# Fitting a minibinder to ribosomal protein S15

The surface this binder covers is mostly helical, with a loop at one end and a mix of oily and charged side chains along its length. It belongs to 30S ribosomal protein S15 from Candidatus Naiadarchaeales. The minibinder has 75 residues, arranged as two helices joined by a loop.

Target sequence: MVEKTKAKKKTKKAEPKEKKLSTQEVTETILDLARTGTPSVKIGHILKEEHGILNVKELTGKRITQILRENNLAPKLPADLNALIQKAASIRKHVATHKIDLEARYGLMLTESKIRSLAKYYKREKVLPVDWKYVAAERVA

Starting binder: NAIEDFKDDIEFNAENIPEILKFGKNLIEDIEEEDLSEEEKEKLIARIIKMVMKLLKPVIEDAINDIEEFIEELQ

This is the structural model for those sequences.
């Protein structure tokens, strides 16, 4: 028995890593990781490090976040933030066809200001990712 | 508890002045593009200015109050 702190072997690894997953297997891996509470950013890192997958969109045709959303595994927003975003989307839909409704434009500005302030608070409390961004849309899908 | 207090009010301060002015500018630009008479545009622009001043007034009032308190402390 040799007690060497640096010697390595002449023995080859007999067990190659599984790096060539099918599109369906990649999707299932993403879903399984999400079910265990793994954030989407970390899921991408895990796929790269453990499975050699560098571009999920190229392989599956969909981004990780899209796959998660389609399977109801996207992170949920806090209820109050989500309510404000829904309110802003409704006002924005109205304003798109009523551009000179100044009261609605004023309400939209206030609502979006509340959204940004609340999102900033949730980022500080680590309830939201620091890179989360409010996207103004007429419809929240 | 901080979440509950935060939900109730948004208070603008001096850091929000650019945001408030951008809101007014964007509204005026949209009004100028509408197919309206010049009289109608002038009325809408006057309303926009009133809205902007309504947003700025608390910010200005807070600054004035702070200055008055500072002056009183010097006496």
């Amino acid at each position: 028995m040799v007690e060497k702190t640096k010697a390595k072997k002449k023995t080859k690894k007999a067990e190659p890593k599984e790096k060539k997953l099918s599109t369906q297997e990649v999707t299932e891996t993403i879903l399984d990781l999400a079910r265990t509470g793994t954030p989407s950013v970390k899921i991408g890192h895990i796929l790269k490090e453990e499975h050699g997958i560098l571009n999920v969109k190229e392989l599956t045709g969909k981004r990780i976040t899209q796959i998660l959303r389609e399977n109801n595994l996207a992170p949920k927003l806090p209820a109050d933030l989500n309510a404000l975003i829904q309110k802003a989307a409704s006002i924005r839909k109205h304003v798109a066809t009523h551009k000179i409704d100044l009261e609605a434009r004023y309400g939209l500005m206030l609502t979006e200001s509340k959204i940004r302030s609340l999102a900033k608070y949730y980022k500080r409390e680590k309830v939201l990712p620091v890179d989360w961004k409010y996207v103004a849309a007429e419809r929240v899908a | 508890n901080a979440i509950e207090d935060f939900k109730d009010d948004i208070e603008f301060n001096a850091e929000n002045i650019p945001e408030i002015l951008k809101f007014g500018k964007n509204l005026i630009e949209d009004i100028e593009e509408e197919d309206l008479s010049e009289e109608e545009k002038e009325k809408l622009i006057a309303r926009i200015i009133k809205m902007v001043m309504k947003l700025l007034k608390p910010v200005i009032e807070d600054a004035i109050n702070d200055i008055e308190e500072f002056i009183e402390e010097l006496q």

Every structure and every gain or loss in binding here comes from computation, with no measurement to confirm it. Each round makes one or more replacements in the parent sequence, the best binder so far, and is judged against that parent. Residues numbered up to 75 in this account belong to the binder, and higher numbers belong to the target.

## Round 1: K7D, L27Q and L44Y

Together, K7D, L27Q and L44Y are predicted to diminish binding sharply. In the parent, Leu27 on helix 1 and Leu44 on helix 2 both rest against the target's Leu102, and Leu27 also meets Arg105. Lys7 has no lasting partner. The variant cannot be placed reliably on the target. A polar glutamine and a bulky tyrosine may disrupt packing around Leu102, but no single replacement can be blamed.

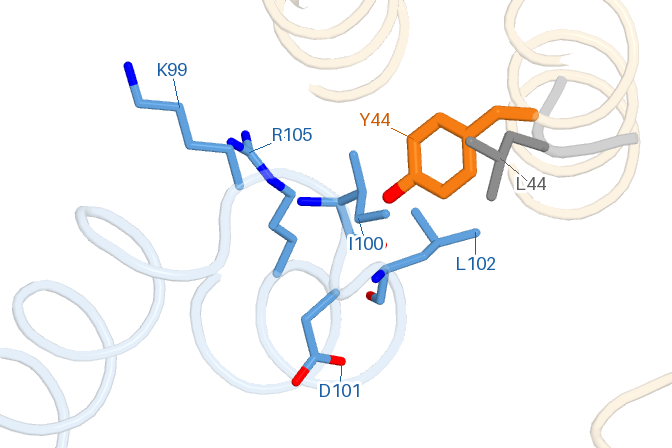
L44Y near target Ile100, Leu102 and Arg105, with the old side chain gray, the new one orange and target residues blue. Here and below, any dashes link polar atoms that lie close in one sampled model; the text follows the consensus of the predictions, so the two can differ.

## Round 2: M51L

M51L leaves predicted binding about the same, so methionine stays. From helix 2, Met51 reaches the target's Leu102, Glu103 and Tyr106, while the shorter leucine keeps only Tyr106. The binder also shifts: Asp9 forms salt bridges with Lys120 and Arg124, Phe12 trades Met109 and Ser113 for Arg116, and Ile10 leaves Lys114. These gains and losses may cancel.

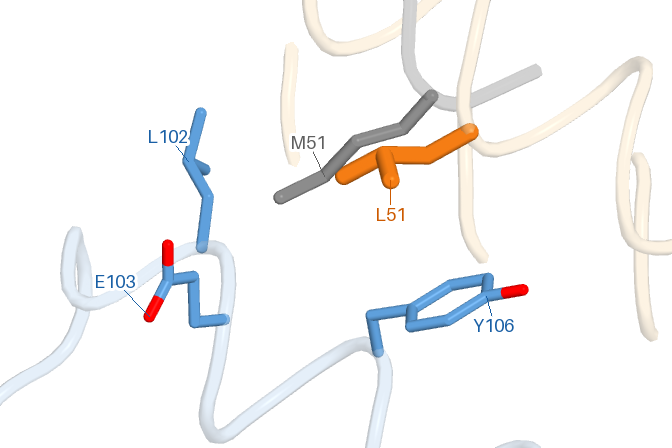
M51L beside target Leu102, Glu103 and Tyr106.

## Round 3: F23L

F23L is expected to hurt badly. The ring of Phe23, on helix 1, lies against the target's Arg105, Tyr106 and Met109, and with leucine no convincing bound arrangement emerges. Leucine is also hydrophobic, so the ring's size and flat face probably matter.

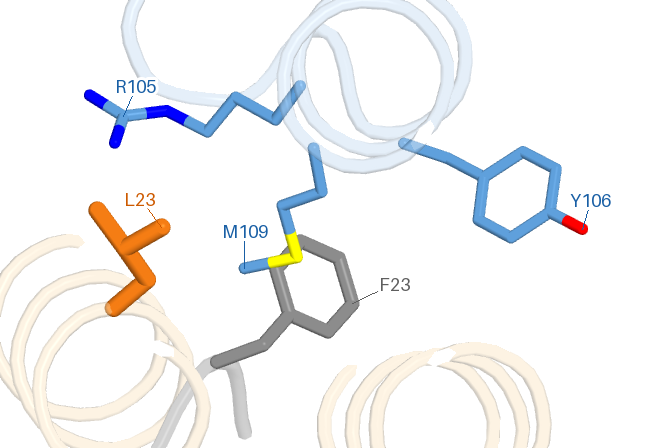
F23L with target Arg105, Tyr106 and Met109.

## Round 4: I31V

Predicted binding holds steady with I31V, and the parent is retained. Valine is one carbon smaller but still reaches the target's Ile100 from late in helix 1. The binder shifts and exchanges the same contacts elsewhere as in round 2, again without a net benefit.

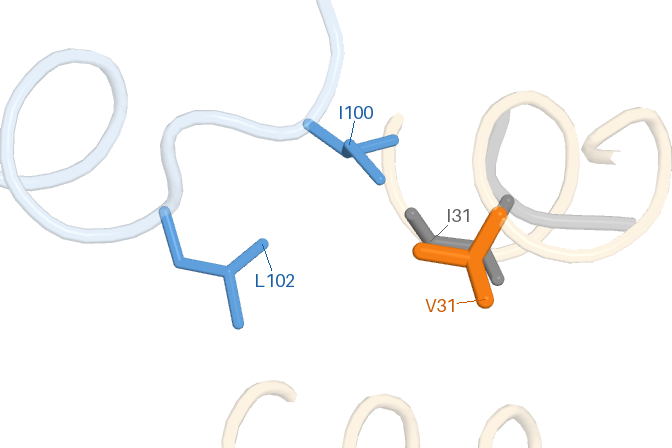
I31V next to target Ile100 and Leu102.

## Round 5: F12M, N26Y and K54H

The variant with F12M, N26Y and K54H is predicted to bind more weakly. Phe12 on helix 1 covers the target's Met109, Leu110 and Ser113, whereas methionine meets Lys120 in a shifted complex. Binder positions 26 and 54 only graze Arg105 and Tyr106, respectively, before and after. Elsewhere, Ile10 loses Lys114, Glu19 loses Met109 and Met51 loses Glu103. The missing ring is a plausible cause, though this round does not isolate it.

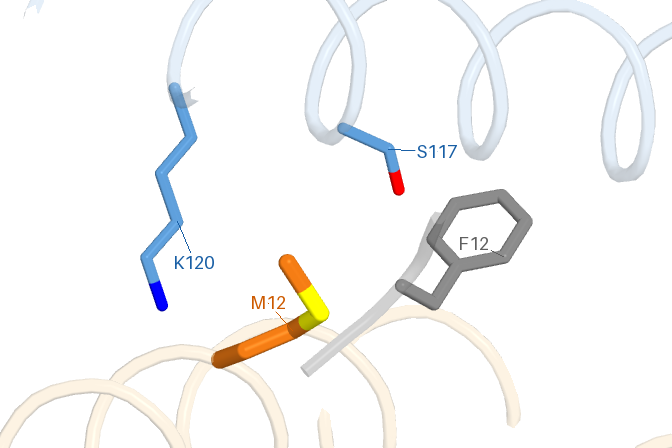
F12M near target Ser117 and Lys120, with the old binder overlaid on the new pose.

## Round 6: E34D

E34D is predicted to diminish binding greatly. Glu34, in the binder's loop, leans on the target's Ile100, and the aspartate variant finds no dependable placement. Both residues are negatively charged, which suggests that glutamate's extra carbon supplies needed reach or suits the loop's shape.

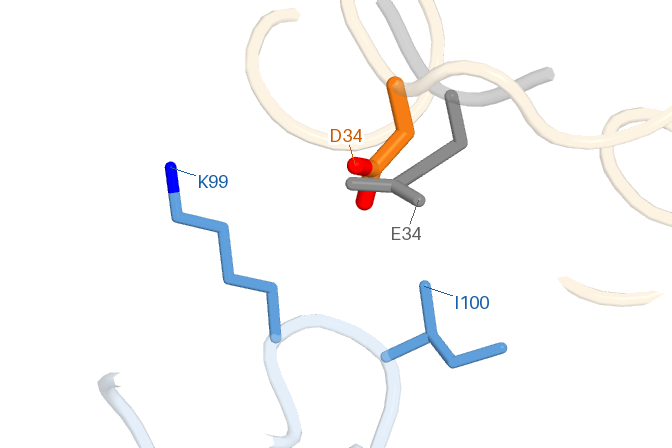
E34D near target Lys99 and Ile100, with the variant overlaid on the earlier pose.

## Round 7: F6Y

F6Y is expected neither to help nor to hurt, and is not adopted. Early in helix 1, Phe6 touches the target's Leu118 and Tyr121. Tyrosine keeps Leu118 and exchanges Tyr121 for Leu84 and Lys114, so there seems to be room for either ring.

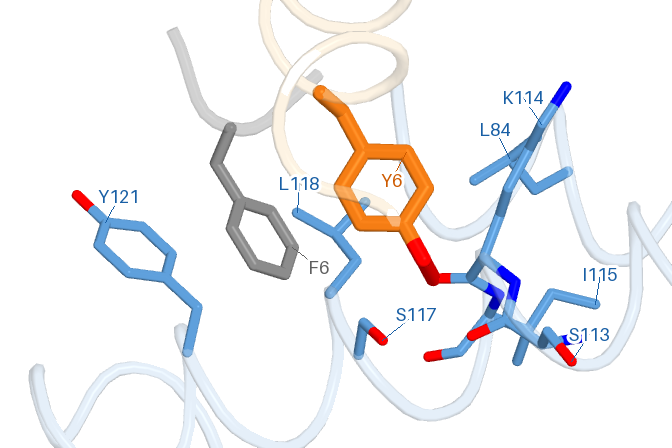
F6Y among target residues including Leu84, Lys114, Leu118 and Tyr121.

## Round 8: I3V, K7I and L55M

Combining I3V, K7I and L55M is expected to hurt. Valine loses Ile3's faint contact with the target's Asp80 and Tyr122, position 7 remains unengaged, and Met55 on helix 2 meets Tyr106 and Met109 just as leucine does. The binder shifts, separating Ile10 from Lys114 and Phe12 from Met109 and Ser113. Unlike in rounds 2 and 4, no new salt bridges accompany those losses, which may explain the decline.

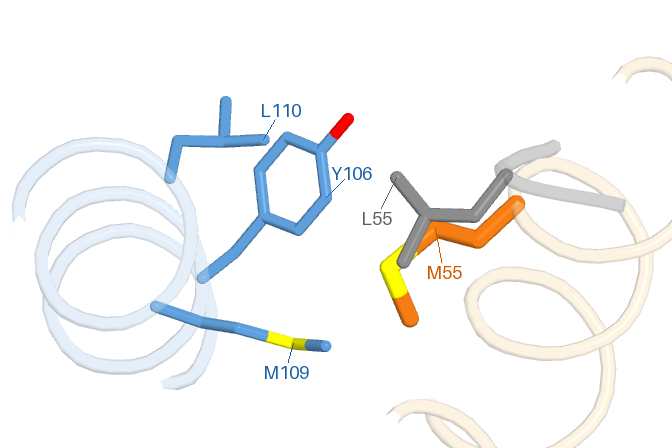
L55M beside target Tyr106, Met109 and Leu110.

## Round 9: L27T

With L27T, the binder is predicted to bind more tightly, and this becomes the parent sequence. Threonine gives up leucine's contact with the target's Leu102 but stays against Arg105 and adds a hydrogen bond to it. The shift from rounds 2 and 4 returns, pairing Asp9 with Lys120 and Arg124 and bringing Phe12 to Arg116. Since that shift brings no net gain in those rounds, the hydrogen bond is the likelier source of improvement.

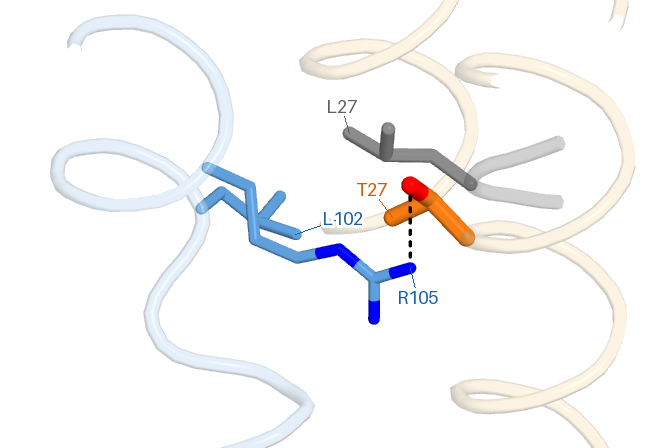
L27T with target Leu102 and Arg105.

## Round 10: F23Y

F23Y makes little difference to predicted binding, so phenylalanine remains. Tyrosine holds on to the target's Arg105 and Met109 but loses Tyr106, while the binder's Ile20 picks up Met109. Set beside leucine in round 3, this suggests that an aromatic ring is the important feature.

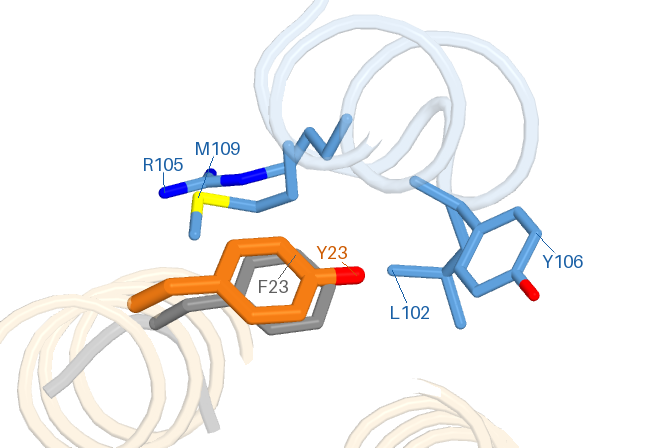
F23Y amid target Leu102, Arg105, Tyr106 and Met109.

## Round 11: D8E, N16E and L44K

D8E, N16E and L44K together are predicted to boost binding, and all three are carried forward. On helix 1, Glu8 makes a salt bridge with the target's Arg124, where the shorter aspartate has no stable contact. Glu16 replaces asparagine's hydrogen bond to Arg116 with packing and a salt bridge. Lys44 still lies against Leu102, presumably through its hydrocarbon stem.

The binder's Ile31 also gains contact with Ile100 and Leu102, and Ile48 with Leu102. Acidic side chains are a natural match for the target's arginines, although the credit cannot be divided among the replacements.

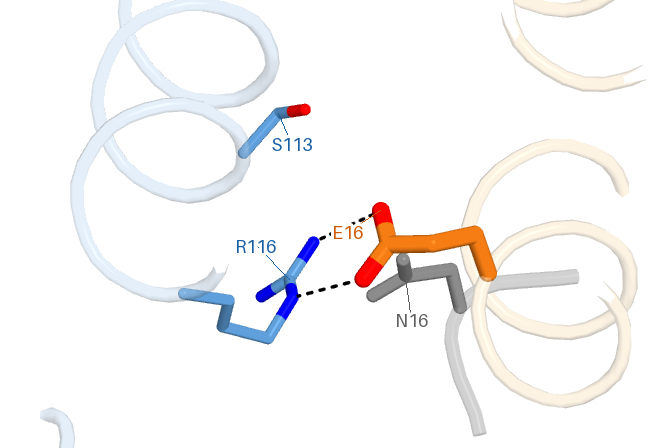
N16E near target Ser113 and Arg116.

## Round 12: E16V, K44T and M51L

With E16V, K44T and M51L, the design is predicted to bind more weakly. Val16 cannot form a salt bridge and only skims the target's Arg116. Thr44 hardly reaches Leu102, Leu51 again keeps only Tyr106, and the binder's Ile31 loses Leu102 too. Each replacement shortens a side chain, so lost reach and lost charge pairing may both contribute.

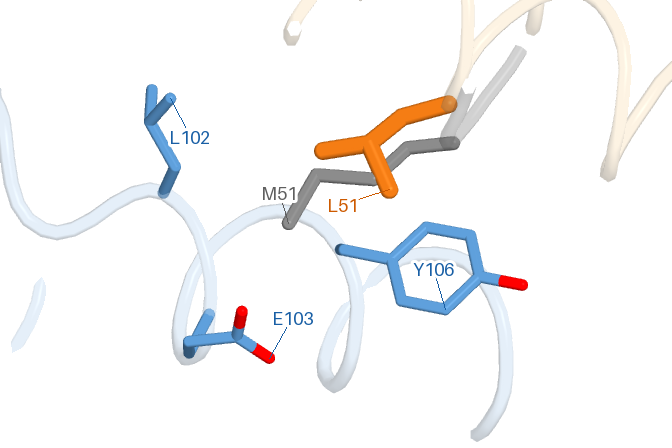
M51L facing target Leu102, Glu103 and Tyr106.

## Round 13: M51F

M51F is expected to hurt severely. Methionine fits among the target's Leu102, Glu103 and Tyr106, but phenylalanine yields no trustworthy complex. Given that leucine alone is tolerated in round 2, the likely problem is a large, rigid ring in a confined space.

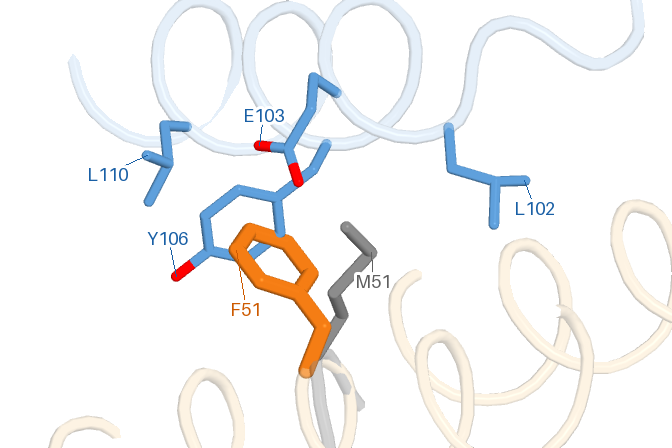
M51F near target Leu102, Glu103, Tyr106 and Leu110, with the variant overlaid on the earlier pose.

## Round 14: F12K, D30P and L55Y

A binder carrying F12K, D30P and L55Y is predicted to bind far more weakly. In the parent, Phe12 covers the target's Arg116, Ser117 and Lys120, Asp30 forms a salt bridge with Arg105, and Leu55 nestles against Tyr106, Met109 and Leu110. The variant's position on the target is uncertain, and any of the replacements could be responsible. Lysine brings like charges together, proline removes an acid and can distort helix 1, and tyrosine may be too bulky.

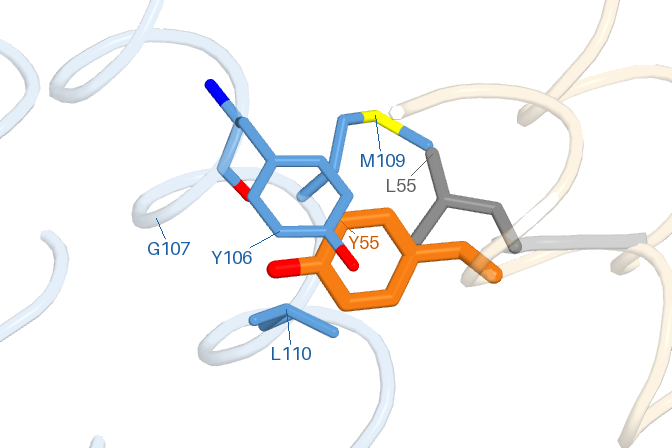
L55Y near target Tyr106, Met109 and Leu110, with the variant overlaid on the earlier pose.

## Round 15: E19L

E19L is expected to help, and it joins the parent sequence. Glu19, on helix 1, only brushes the target's Met109, whereas leucine settles against Arg116. Arginine has a hydrocarbon stem below its charged tip, so a nonpolar neighbor may complement the salt bridge from Glu16.

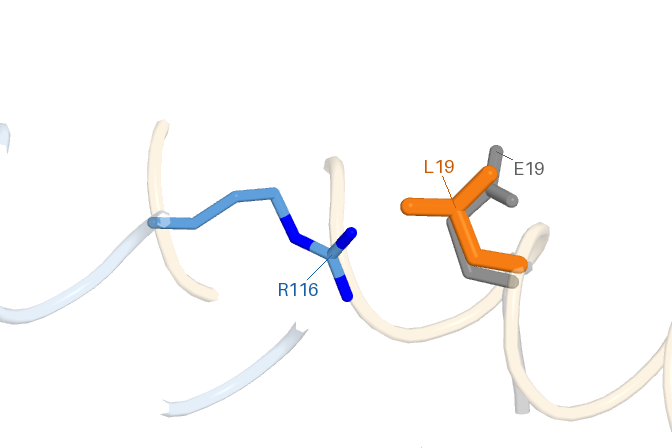
E19L beside target Arg116.

## Round 16: F12M

On its own, F12M is predicted to diminish binding. Methionine keeps the target's Arg116 and Lys120 but loses Ser117. Glu8's salt bridge with Arg124 disappears, as does the packing of Leu19 against Arg116 and Arg47 against Leu102. New links from Glu16 to Ser113, Ile20 to Met109 and Asp62 to Lys120 apparently fail to compensate. The ring may help seat the whole binder, which would also fit round 5.

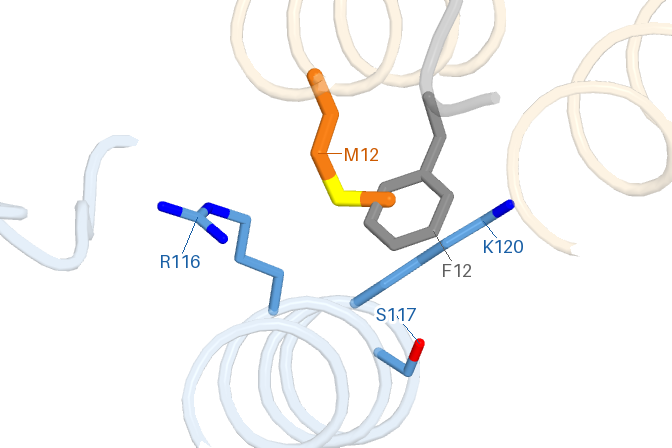
F12M with target Arg116, Ser117 and Lys120.

## Round 17: E15Q

Predicted binding is essentially unchanged by E15Q, which is set aside. Neither glutamate nor glutamine at this helix 1 position engages the target consistently, so removing the charge probably costs the interface little.

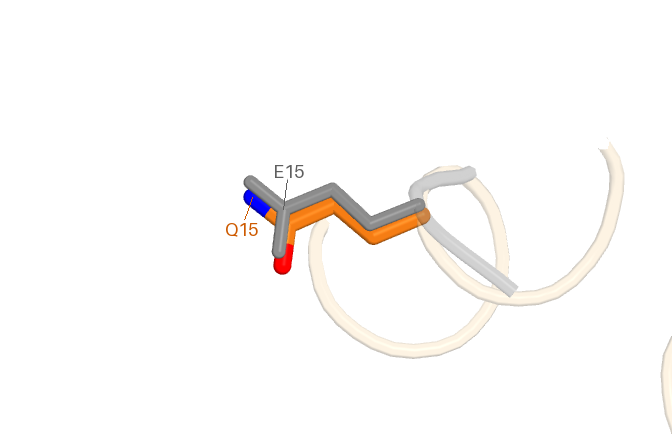
E15Q, with no target residue close enough to draw.

## Round 18: E72K

E72K has no appreciable effect on predicted binding, and the parent stands. This position near the end of helix 2 has no regular target partner with either residue, which likely explains why even a charge reversal is tolerated.

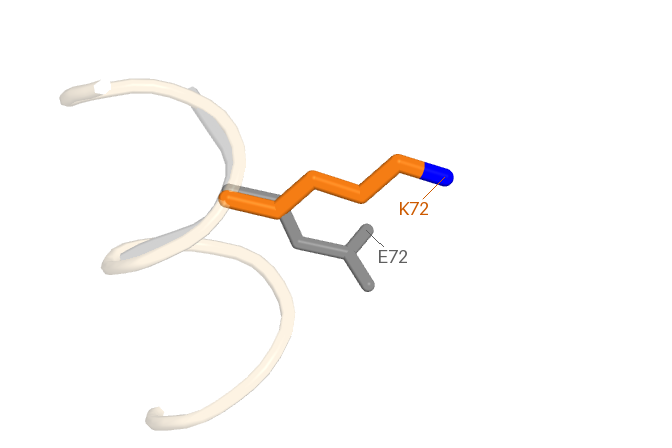
E72K, with no target residue within drawing range.

## Round 19: K54L

The K54L variant is predicted to bind about as tightly as its parent and is not kept. Both side chains on helix 2 make only glancing contact with the target's Tyr106. Extra hydrophobicity seems to offer little without closer packing.

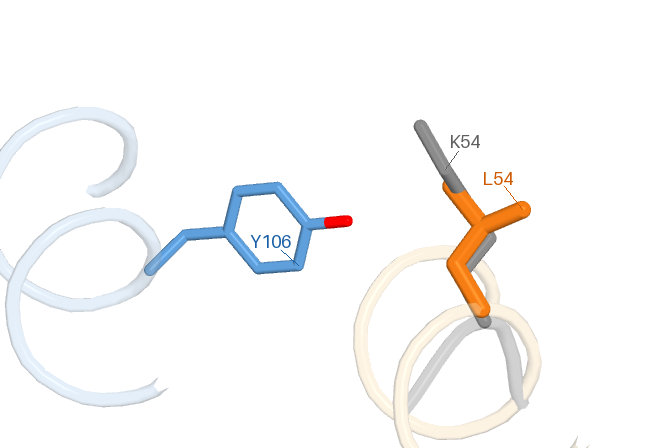
K54L near target Tyr106.

## What this target wants from a binder

The best design comes from round 15. It carries D8E, N16E, E19L, L27T and L44K, and is predicted to bind far more tightly than the starting binder, with a confidently modelled interface.

Final binder: NAIEDFKEDIEFNAEEIPLILKFGKNTIEDIEEEDLSEEEKEKKIARIIKMVMKLLKPVIEDAINDIEEFIEELQ

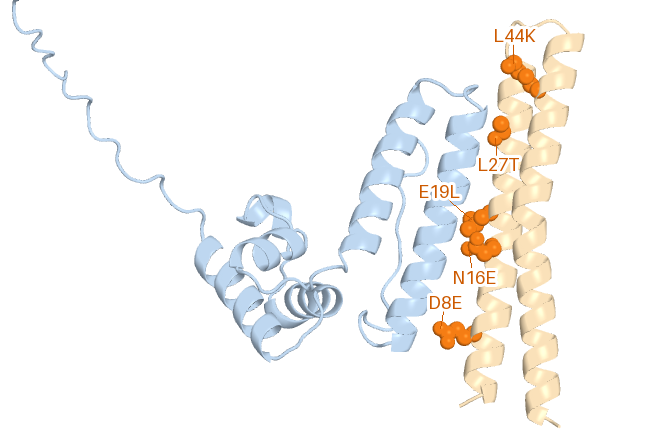
The final complex, with the target pale blue, the binder pale orange and side chains that differ from the start as orange spheres.

The predictions favor acidic side chains along helix 1 where it faces the target's positive charges: Glu8 at Arg124, Asp9 at Lys120 and Arg124, Glu16 at Arg116 and Asp30 at Arg105. The arginines also take uncharged partners, with Leu19 lying against Arg116 and Thr27 hydrogen bonding to Arg105. These are the two improvements traced to single replacements.

For packing, the models favor phenylalanine at binder position 12 and either phenylalanine or tyrosine at 23. Around the target's Ile100, Leu102, Tyr106 and Met109, they favor aliphatic side chains at 31, 48, 51 and 55, supported by the long stems of Glu34, Lys44 and Arg47.

The predictions argue against removing the rings at 12 and 23, adding one at 51, or shortening Glu34. Proline at 30, lysine at 12 and tyrosine at 44 or 55 are also suspect, though they appear only in combinations. Positions with little or no target contact, such as 15, 54 and 72, tolerate the replacements tried but offer no predicted gain.